The target was the hydrophobic surface binding protein of *Agaricus bisporus*.

Target sequence: MQLKSLVYLGSAFTLVFGATTQDVLNDINTLRSRLNTLDNDLHGFSGGILDALAIHNAATSVQSATDDTTSDVQDVPTPISEADAQSILDAITGIAPIIKDSLTTIVAKKSDFESVPLGGISIARGDLNNLAGSTSNLEDALIASTPADLLDEANAIRNEIDAAFAAAIAAF

Starting minibinder sequence: SFEHMSRGDKRRYIRNFRRRLEREFQKFFAWAFKQYNKIKQAEAEGDEEEAEELAEEVVERAEELKEEKLEELEELAELEAAA

All structures and effects on binding were computed predictions, and none was measured.

Step 1 introduced Phe28→Trp/Ala55→Phe/Val58→Ala/Val59→Gln into the binder, replacing residues that lay against target Ile49 and Leu50. In the modelled complex, the variant bound far less favorably than the starting design, which remained the baseline. It could not be placed reliably on the target, perhaps because the fit around these aliphatic side chains was disrupted.

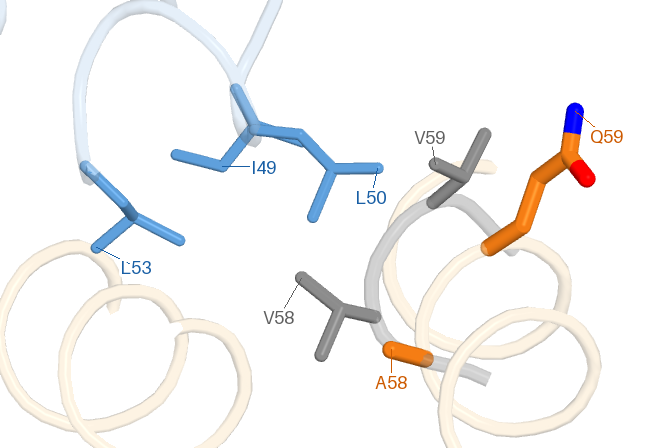
Val58→Ala/Val59→Gln overlaid on the baseline pose, with old side chains gray, new ones orange, and target Ile49, Leu50 and Leu53 blue. The close-ups each come from a single predicted structure, whose polar contacts are dashed; the description keeps to bonds found in a majority of the models.

Step 2, Phe33→Leu, replaced a first-helix ring that touched target Leu53, His56 and Asn57. The variant was predicted to be a much weaker binder than the baseline and was discarded. Leu33 did not reach Asn57, and binder Phe29 lost target Ile49, suggesting that leucine covered this stretch of helix poorly.

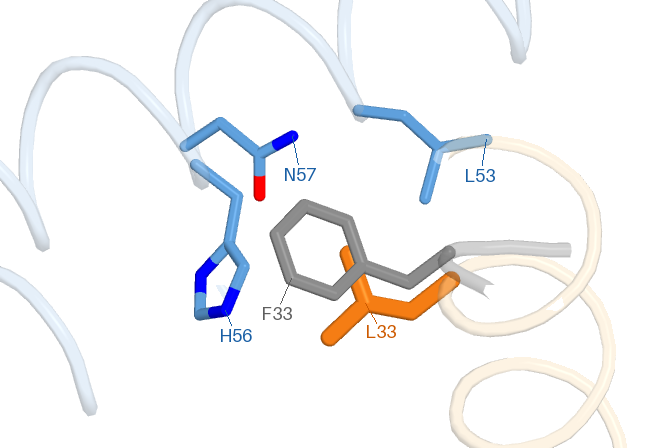
Phe33→Leu beside target Leu53, His56 and Asn57.

Step 3, Lys66→Asp, changed a second-helix residue with no persistent target contact. Predicted affinity was lost as a result, and lysine stayed. Asp66 touched target Pro117, which did not explain the loss.

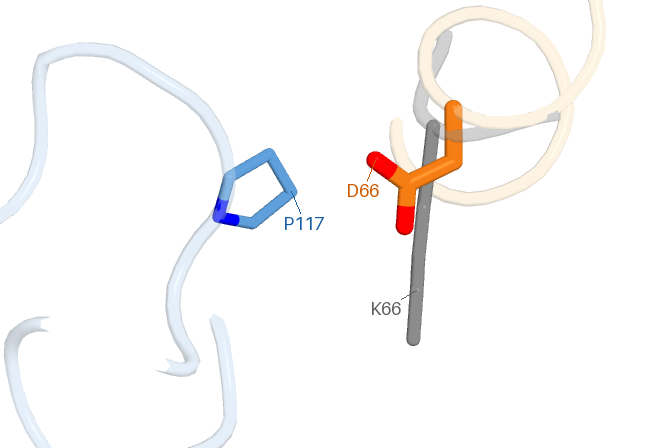
Lys66→Asp beside target Pro117.

Step 4 combined Phe25→Asn/Ala42→Leu/Glu48→Leu/Ala83→Leu. Of these, only Phe25 had engaged the target, at loop residues Pro117 and Gly119. The variant was predicted to bind better and became the baseline. Asn25 lay against target Leu118 and Gly119, and binder Lys69 reached Leu118. A smaller polar residue may have suited the loop's exposed backbone, although no mutation was tested alone.

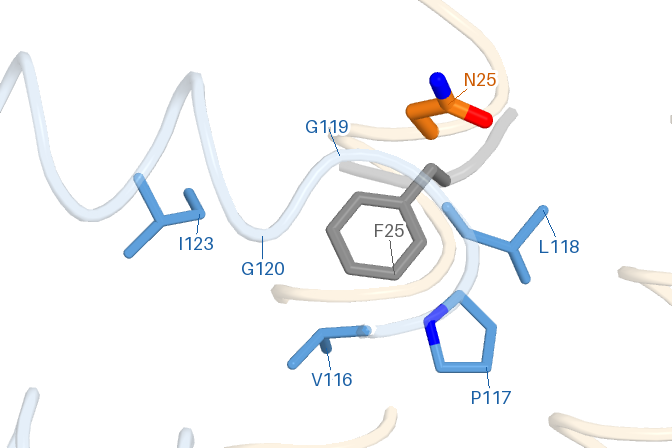
Phe25→Asn beside target Pro117, Leu118 and Gly119.

Step 5 was Phe29→Tyr/Glu63→Pro. Phe29 had packed against target Ile49, Leu53, His56 and Ile123, while Glu63 grazed Pro117. The computed effect on affinity was strongly detrimental, and the baseline stood. Tyr29 left Leu53 and His56 for the target loop, hydrogen bonding to the Pro117 backbone. Either that shift or proline's disruption of the second helix could have been responsible.

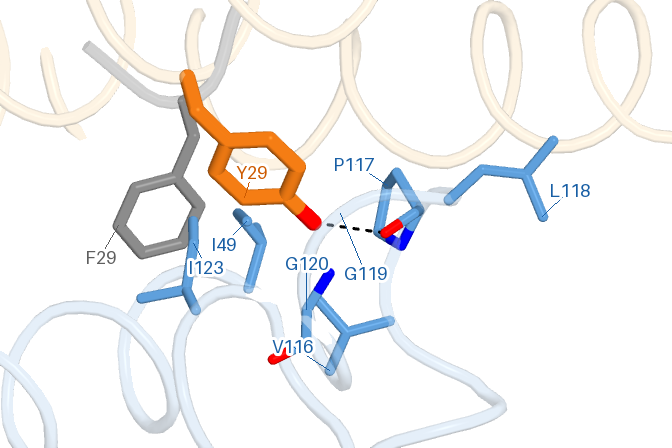
Phe29→Tyr with target Ile49, Val116 to Gly120, and Ile123.

Step 6 repeated Lys66→Asp, with the lysine now resting on target Pro117. Compared with the baseline, the variant showed a predicted gain in affinity and was adopted. Asp66 kept that contact. Binder Phe29 exchanged target Leu53 and His56 for Leu118 and Gly120, and binder Phe33 exchanged Asn57 for Ile123. The contrast with step 3 suggested that aspartate's value depended on the mutations from step 4.

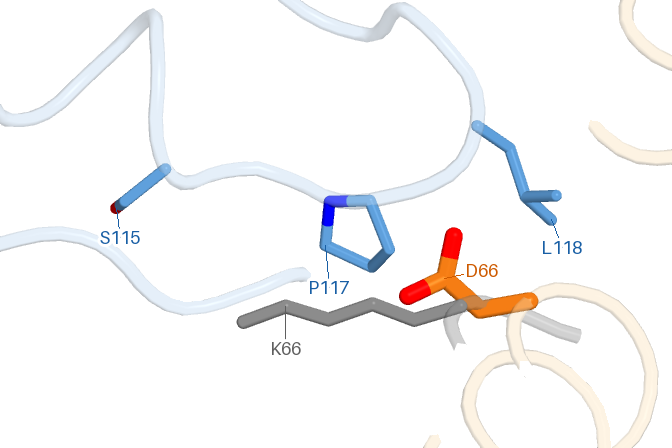
Lys66→Asp with target Ser115, Pro117 and Leu118.

Step 7 introduced Phe28→Val/Phe29→Ile/Phe33→Tyr/Asp66→Lys. The rings had covered a target patch including Ile49, Leu53, Leu118 and Ile123, and Asp66 had touched Pro117. The modelled variant bound far less favorably than the baseline and was rejected. No dependable arrangement emerged; lost aromatic surface and the return of lysine were both plausible causes.

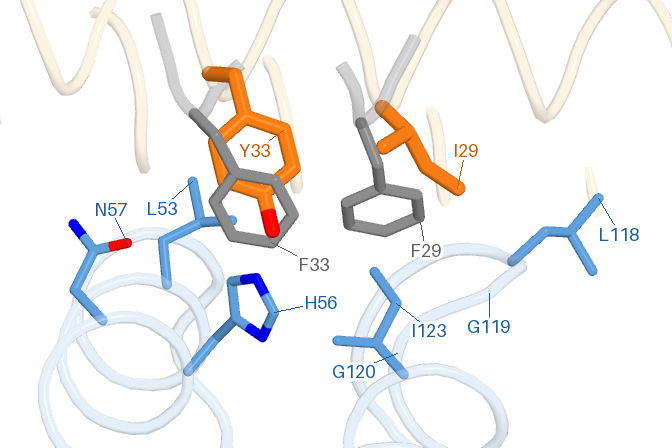
Phe29→Ile/Phe33→Tyr near target Leu53, His56, Leu118 and Ile123.

Step 8 was Asn25→Glu/Phe28→Tyr/Phe29→Leu/Val58→Ile. Asn25 had hydrogen bonded to the backbone of target Leu118, both rings had touched Ile49 and Leu118, and Val58 had met Leu50. Predicted binding was essentially no different from the baseline, which was retained. Tyr28 and Leu29 lacked the Ile49 contact, but Ile58 reached target Ile49 and Leu53, and Glu25 hydrogen bonded to target Ser122. Gains and losses may have cancelled.

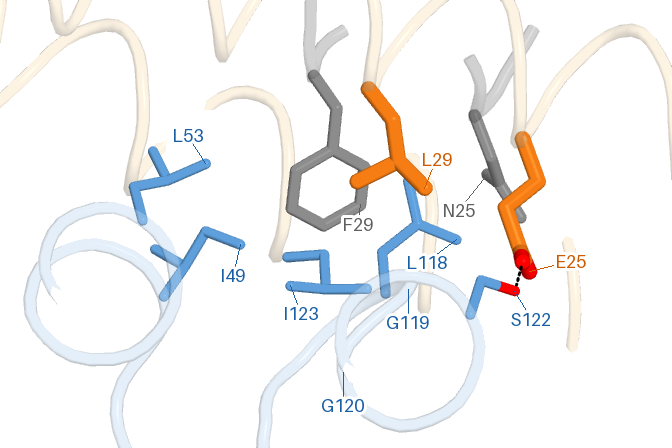
Phe29→Leu/Asn25→Glu with target Leu118, Gly119, Ser122 and Ile123.

Step 9, Ala62→Leu, enlarged a second-helix residue that brushed target Pro117 and Leu118. Much predicted affinity was lost, so alanine stayed. The variant had no reliable pose, probably because leucine did not fit the space beside the loop.

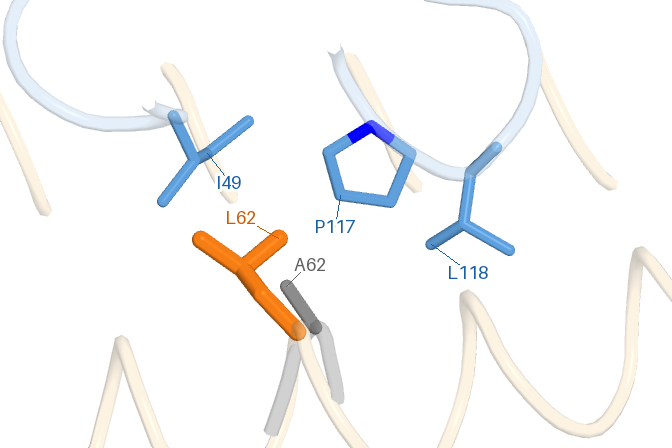
Ala62→Leu overlaid on the baseline pose, with target Ile49, Pro117 and Leu118.

Step 10 combined Phe28→Met/Phe29→Leu/Ala32→Gly/Val58→Met. The rings had shared target Ile49 and Leu118, while Ala32 met Leu53 and Val58 met Leu50. The variant was predicted to bind far worse and was dropped. Met28 and Leu29 kept only Leu118, and Gly32 scarcely reached Leu53. Although Met58 picked up Ile49, thinner packing and glycine's flexibility may have outweighed it.

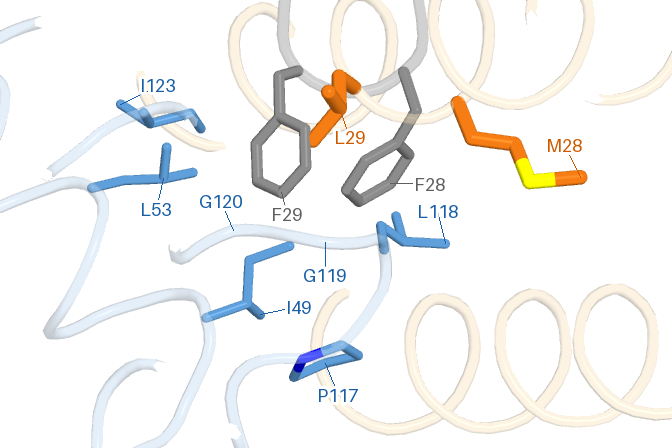
Phe29→Leu/Phe28→Met with target Ile49, Leu53, Leu118 and Ile123.

Step 11 was Phe33→Ile/Leu65→Met. Phe33 had contacted target Leu53, His56 and Ile123, and Leu65 had contacted Leu118. The expected effect on affinity was detrimental, and neither mutation was kept. Met65 preserved its contact, whereas Ile33 retained only His56, making the missing ring the likelier cause.

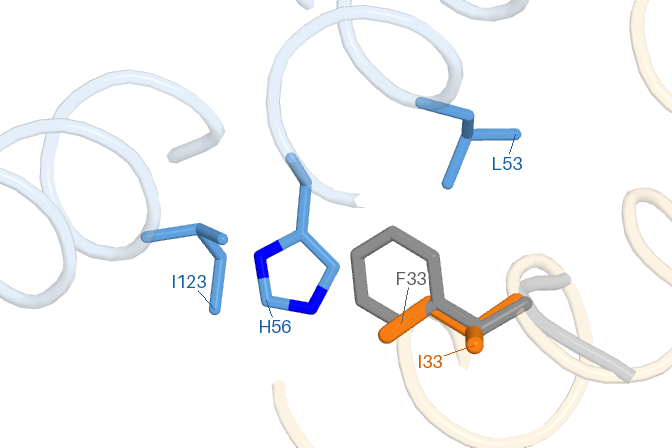
Phe33→Ile beside target Leu53, His56 and Ile123.

Step 12 introduced Phe28→Glu/Leu70→Ala. Phe28 had lain against target Ile49 and Leu118, while Leu70 had no lasting contact. Relative to the baseline, the variant showed a computed gain in affinity and was carried forward. Glu28 kept Leu118, and binder Phe29 regained target Leu53 and His56, although binder Asn25 lost its hydrogen bond. Removing the neighboring ring may have let Phe29 settle, but the mutations were not tested separately.

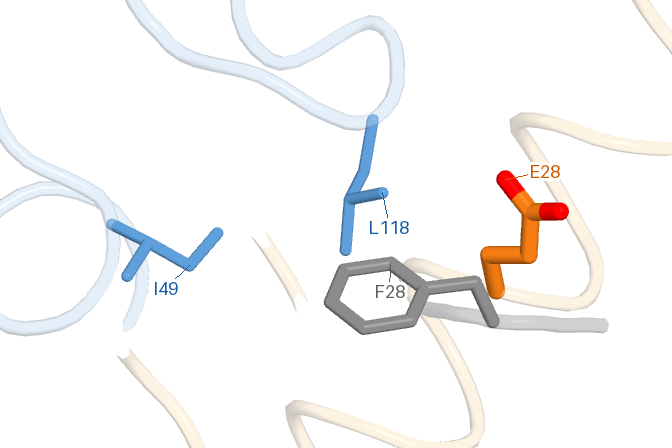
Phe28→Glu beside target Ile49 and Leu118.

Step 13, His4→Asn/Gln35→Glu, changed a loop residue and a first-helix residue, neither in steady contact with the target. In the modelled complex, the variant bound about as favorably as the baseline and was not adopted. The new residues also stayed off the target, presumably explaining the result.

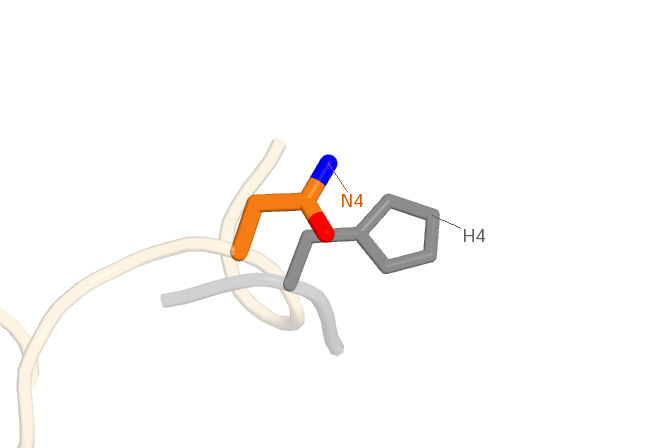
His4→Asn, with no target residue close enough to show.

Step 14 was Asn16→Arg/Phe33→Tyr/Asn37→His/Leu73→Thr. Phe33 had touched target Leu53, His56 and Asn57, binder Asn37 had grazed Asn57, and the others had no stable contact. The variant was predicted to be a comparable binder, leaving the baseline in place. Tyr33 preserved the ring's packing and hydrogen bonded to Asn57, and binder Asp66 bonded to the backbone of target Leu118. These bonds may merely have replaced bonds to water.

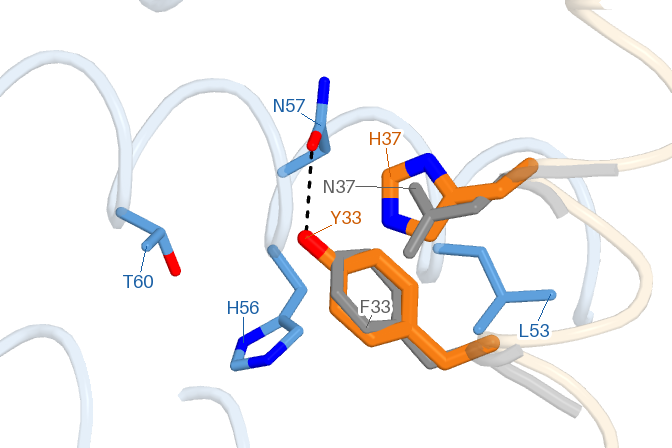
Phe33→Tyr/Asn37→His with target Leu53, His56, Asn57 and Thr60.

Step 15 combined Glu28→Asp/Tyr36→Arg/Ile39→Lys/Ala55→Val. Tyr36 had covered target Leu53, Ala54 and Asn57, Glu28 had met Leu118, and Ile39 and Ala55 had skimmed Leu50. Predicted affinity fell sharply as a result, and the set was rejected. No trustworthy pose was found, possibly because long cationic side chains were ill suited to this largely nonpolar helix face.

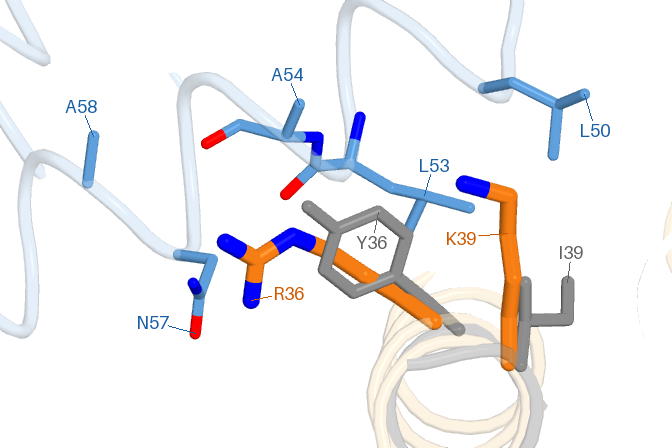
Tyr36→Arg/Ile39→Lys overlaid on the baseline pose, with target Leu50, Leu53, Ala54 and Asn57.

Step 16, Phe29→Leu, replaced a ring spanning target Ile49, Leu53, His56, Leu118, Gly120 and Ile123. The variant was predicted to bind worse and was set aside. Leu29 reached only Leu118 and Ile123, and binder Ala32 lost target Leu53. Leucine appeared too small to bridge the target's helix and loop.

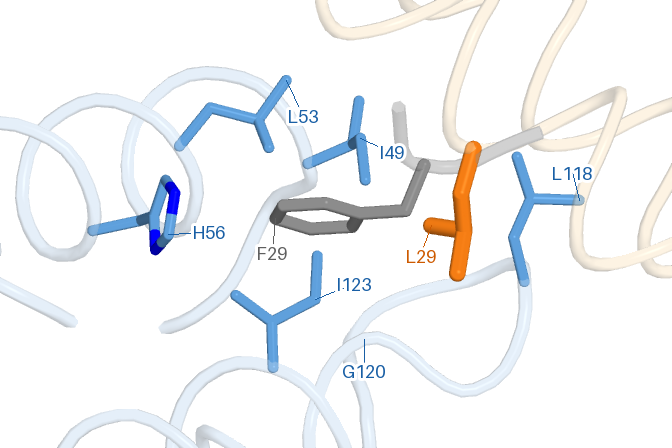
Phe29→Leu among target Ile49, Leu53, His56, Leu118, Gly120 and Ile123.

Step 17 was Glu3→Lys/Phe33→Tyr. Glu3, in a loop, had no regular target contact, while Phe33 lay on target Leu53, His56 and Asn57. No appreciable effect on affinity was predicted, and the baseline held. Lys3 remained off the target, and Tyr33 again hydrogen bonded to Asn57; the preserved ring packing probably mattered more.

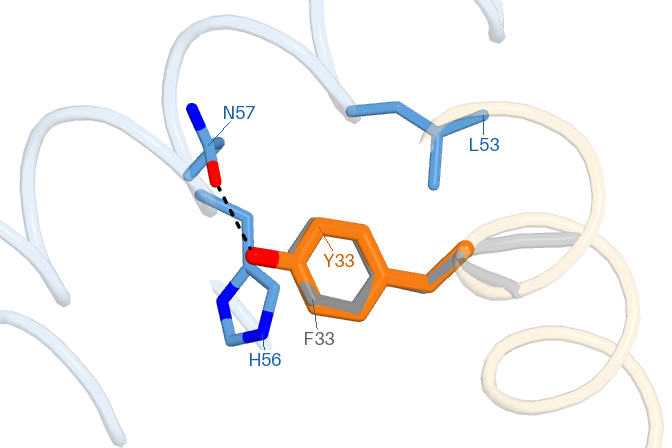
Phe33→Tyr beside target Leu53, His56 and Asn57.

Step 18 applied Phe33→Tyr alone to the ring contacting target Leu53, His56 and Asn57. Compared with the baseline, the variant showed essentially no change in predicted affinity and was not kept. Tyr33 made the same contacts plus the hydrogen bond to Asn57, which likely only repaid the cost of taking the polar groups out of water.

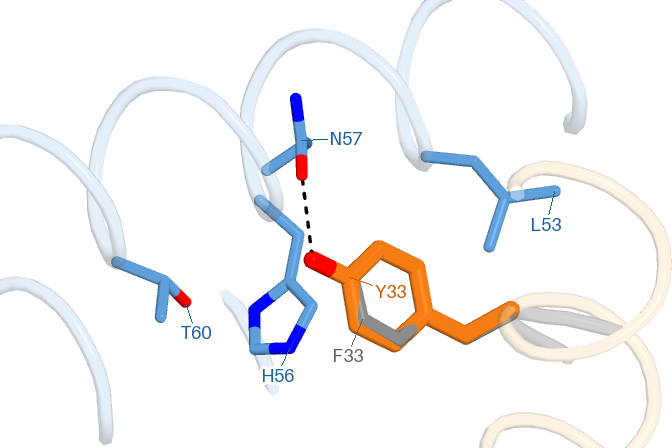
Phe33→Tyr with target Leu53, His56, Asn57 and Thr60.

The best design came from step 12 and carried Phe25→Asn/Phe28→Glu/Ala42→Leu/Glu48→Leu/Lys66→Asp/Leu70→Ala/Ala83→Leu. It was predicted to bind far better than the starting design, with a confidently modelled interface.

Final sequence: SFEHMSRGDKRRYIRNFRRRLERENQKEFAWAFKQYNKIKQLEAEGDLEEAEELAEEVVERAEELDEEKAEELEELAELEAAL

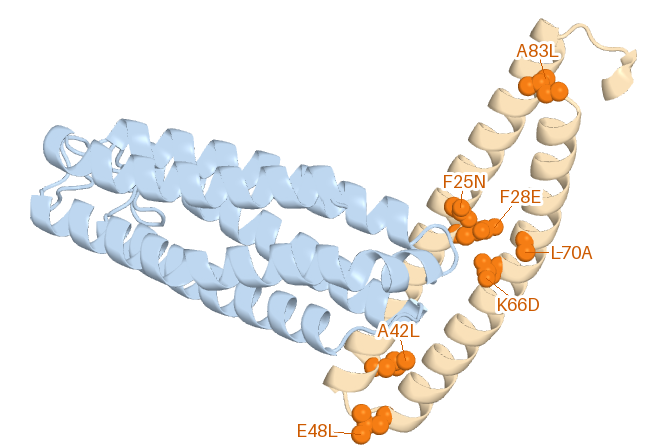
The final complex, with the target pale blue, the binder pale orange, and side chains that differ from the start as orange spheres.

Overall, the predictions favored aromatic side chains along the binder's first helix, facing the nonpolar surface around target Leu53. Phenylalanine at binder position 29 bridged the target's helix and loop, position 33 accepted phenylalanine or tyrosine, and Tyr36 extended the packing, though it was never tested alone. Compact binder residues completed the fit: Ala32 on target Leu53, Val58 and Val59 on Leu50, and Ala62 on Ile49 and Leu118. Beside the target loop, the favored binder kept Leu65 and carried polar Asn25, Glu28 and Asp66; the first two arrived with other mutations, and the third depended on its background. The predictions disfavored aliphatic replacements at position 33, leucine alone at 29, bulk at 62, and combinations that put proline or glycine into the helices or positive charges at 36 and 39. Added hydrogen bonds brought no dependable predicted gain.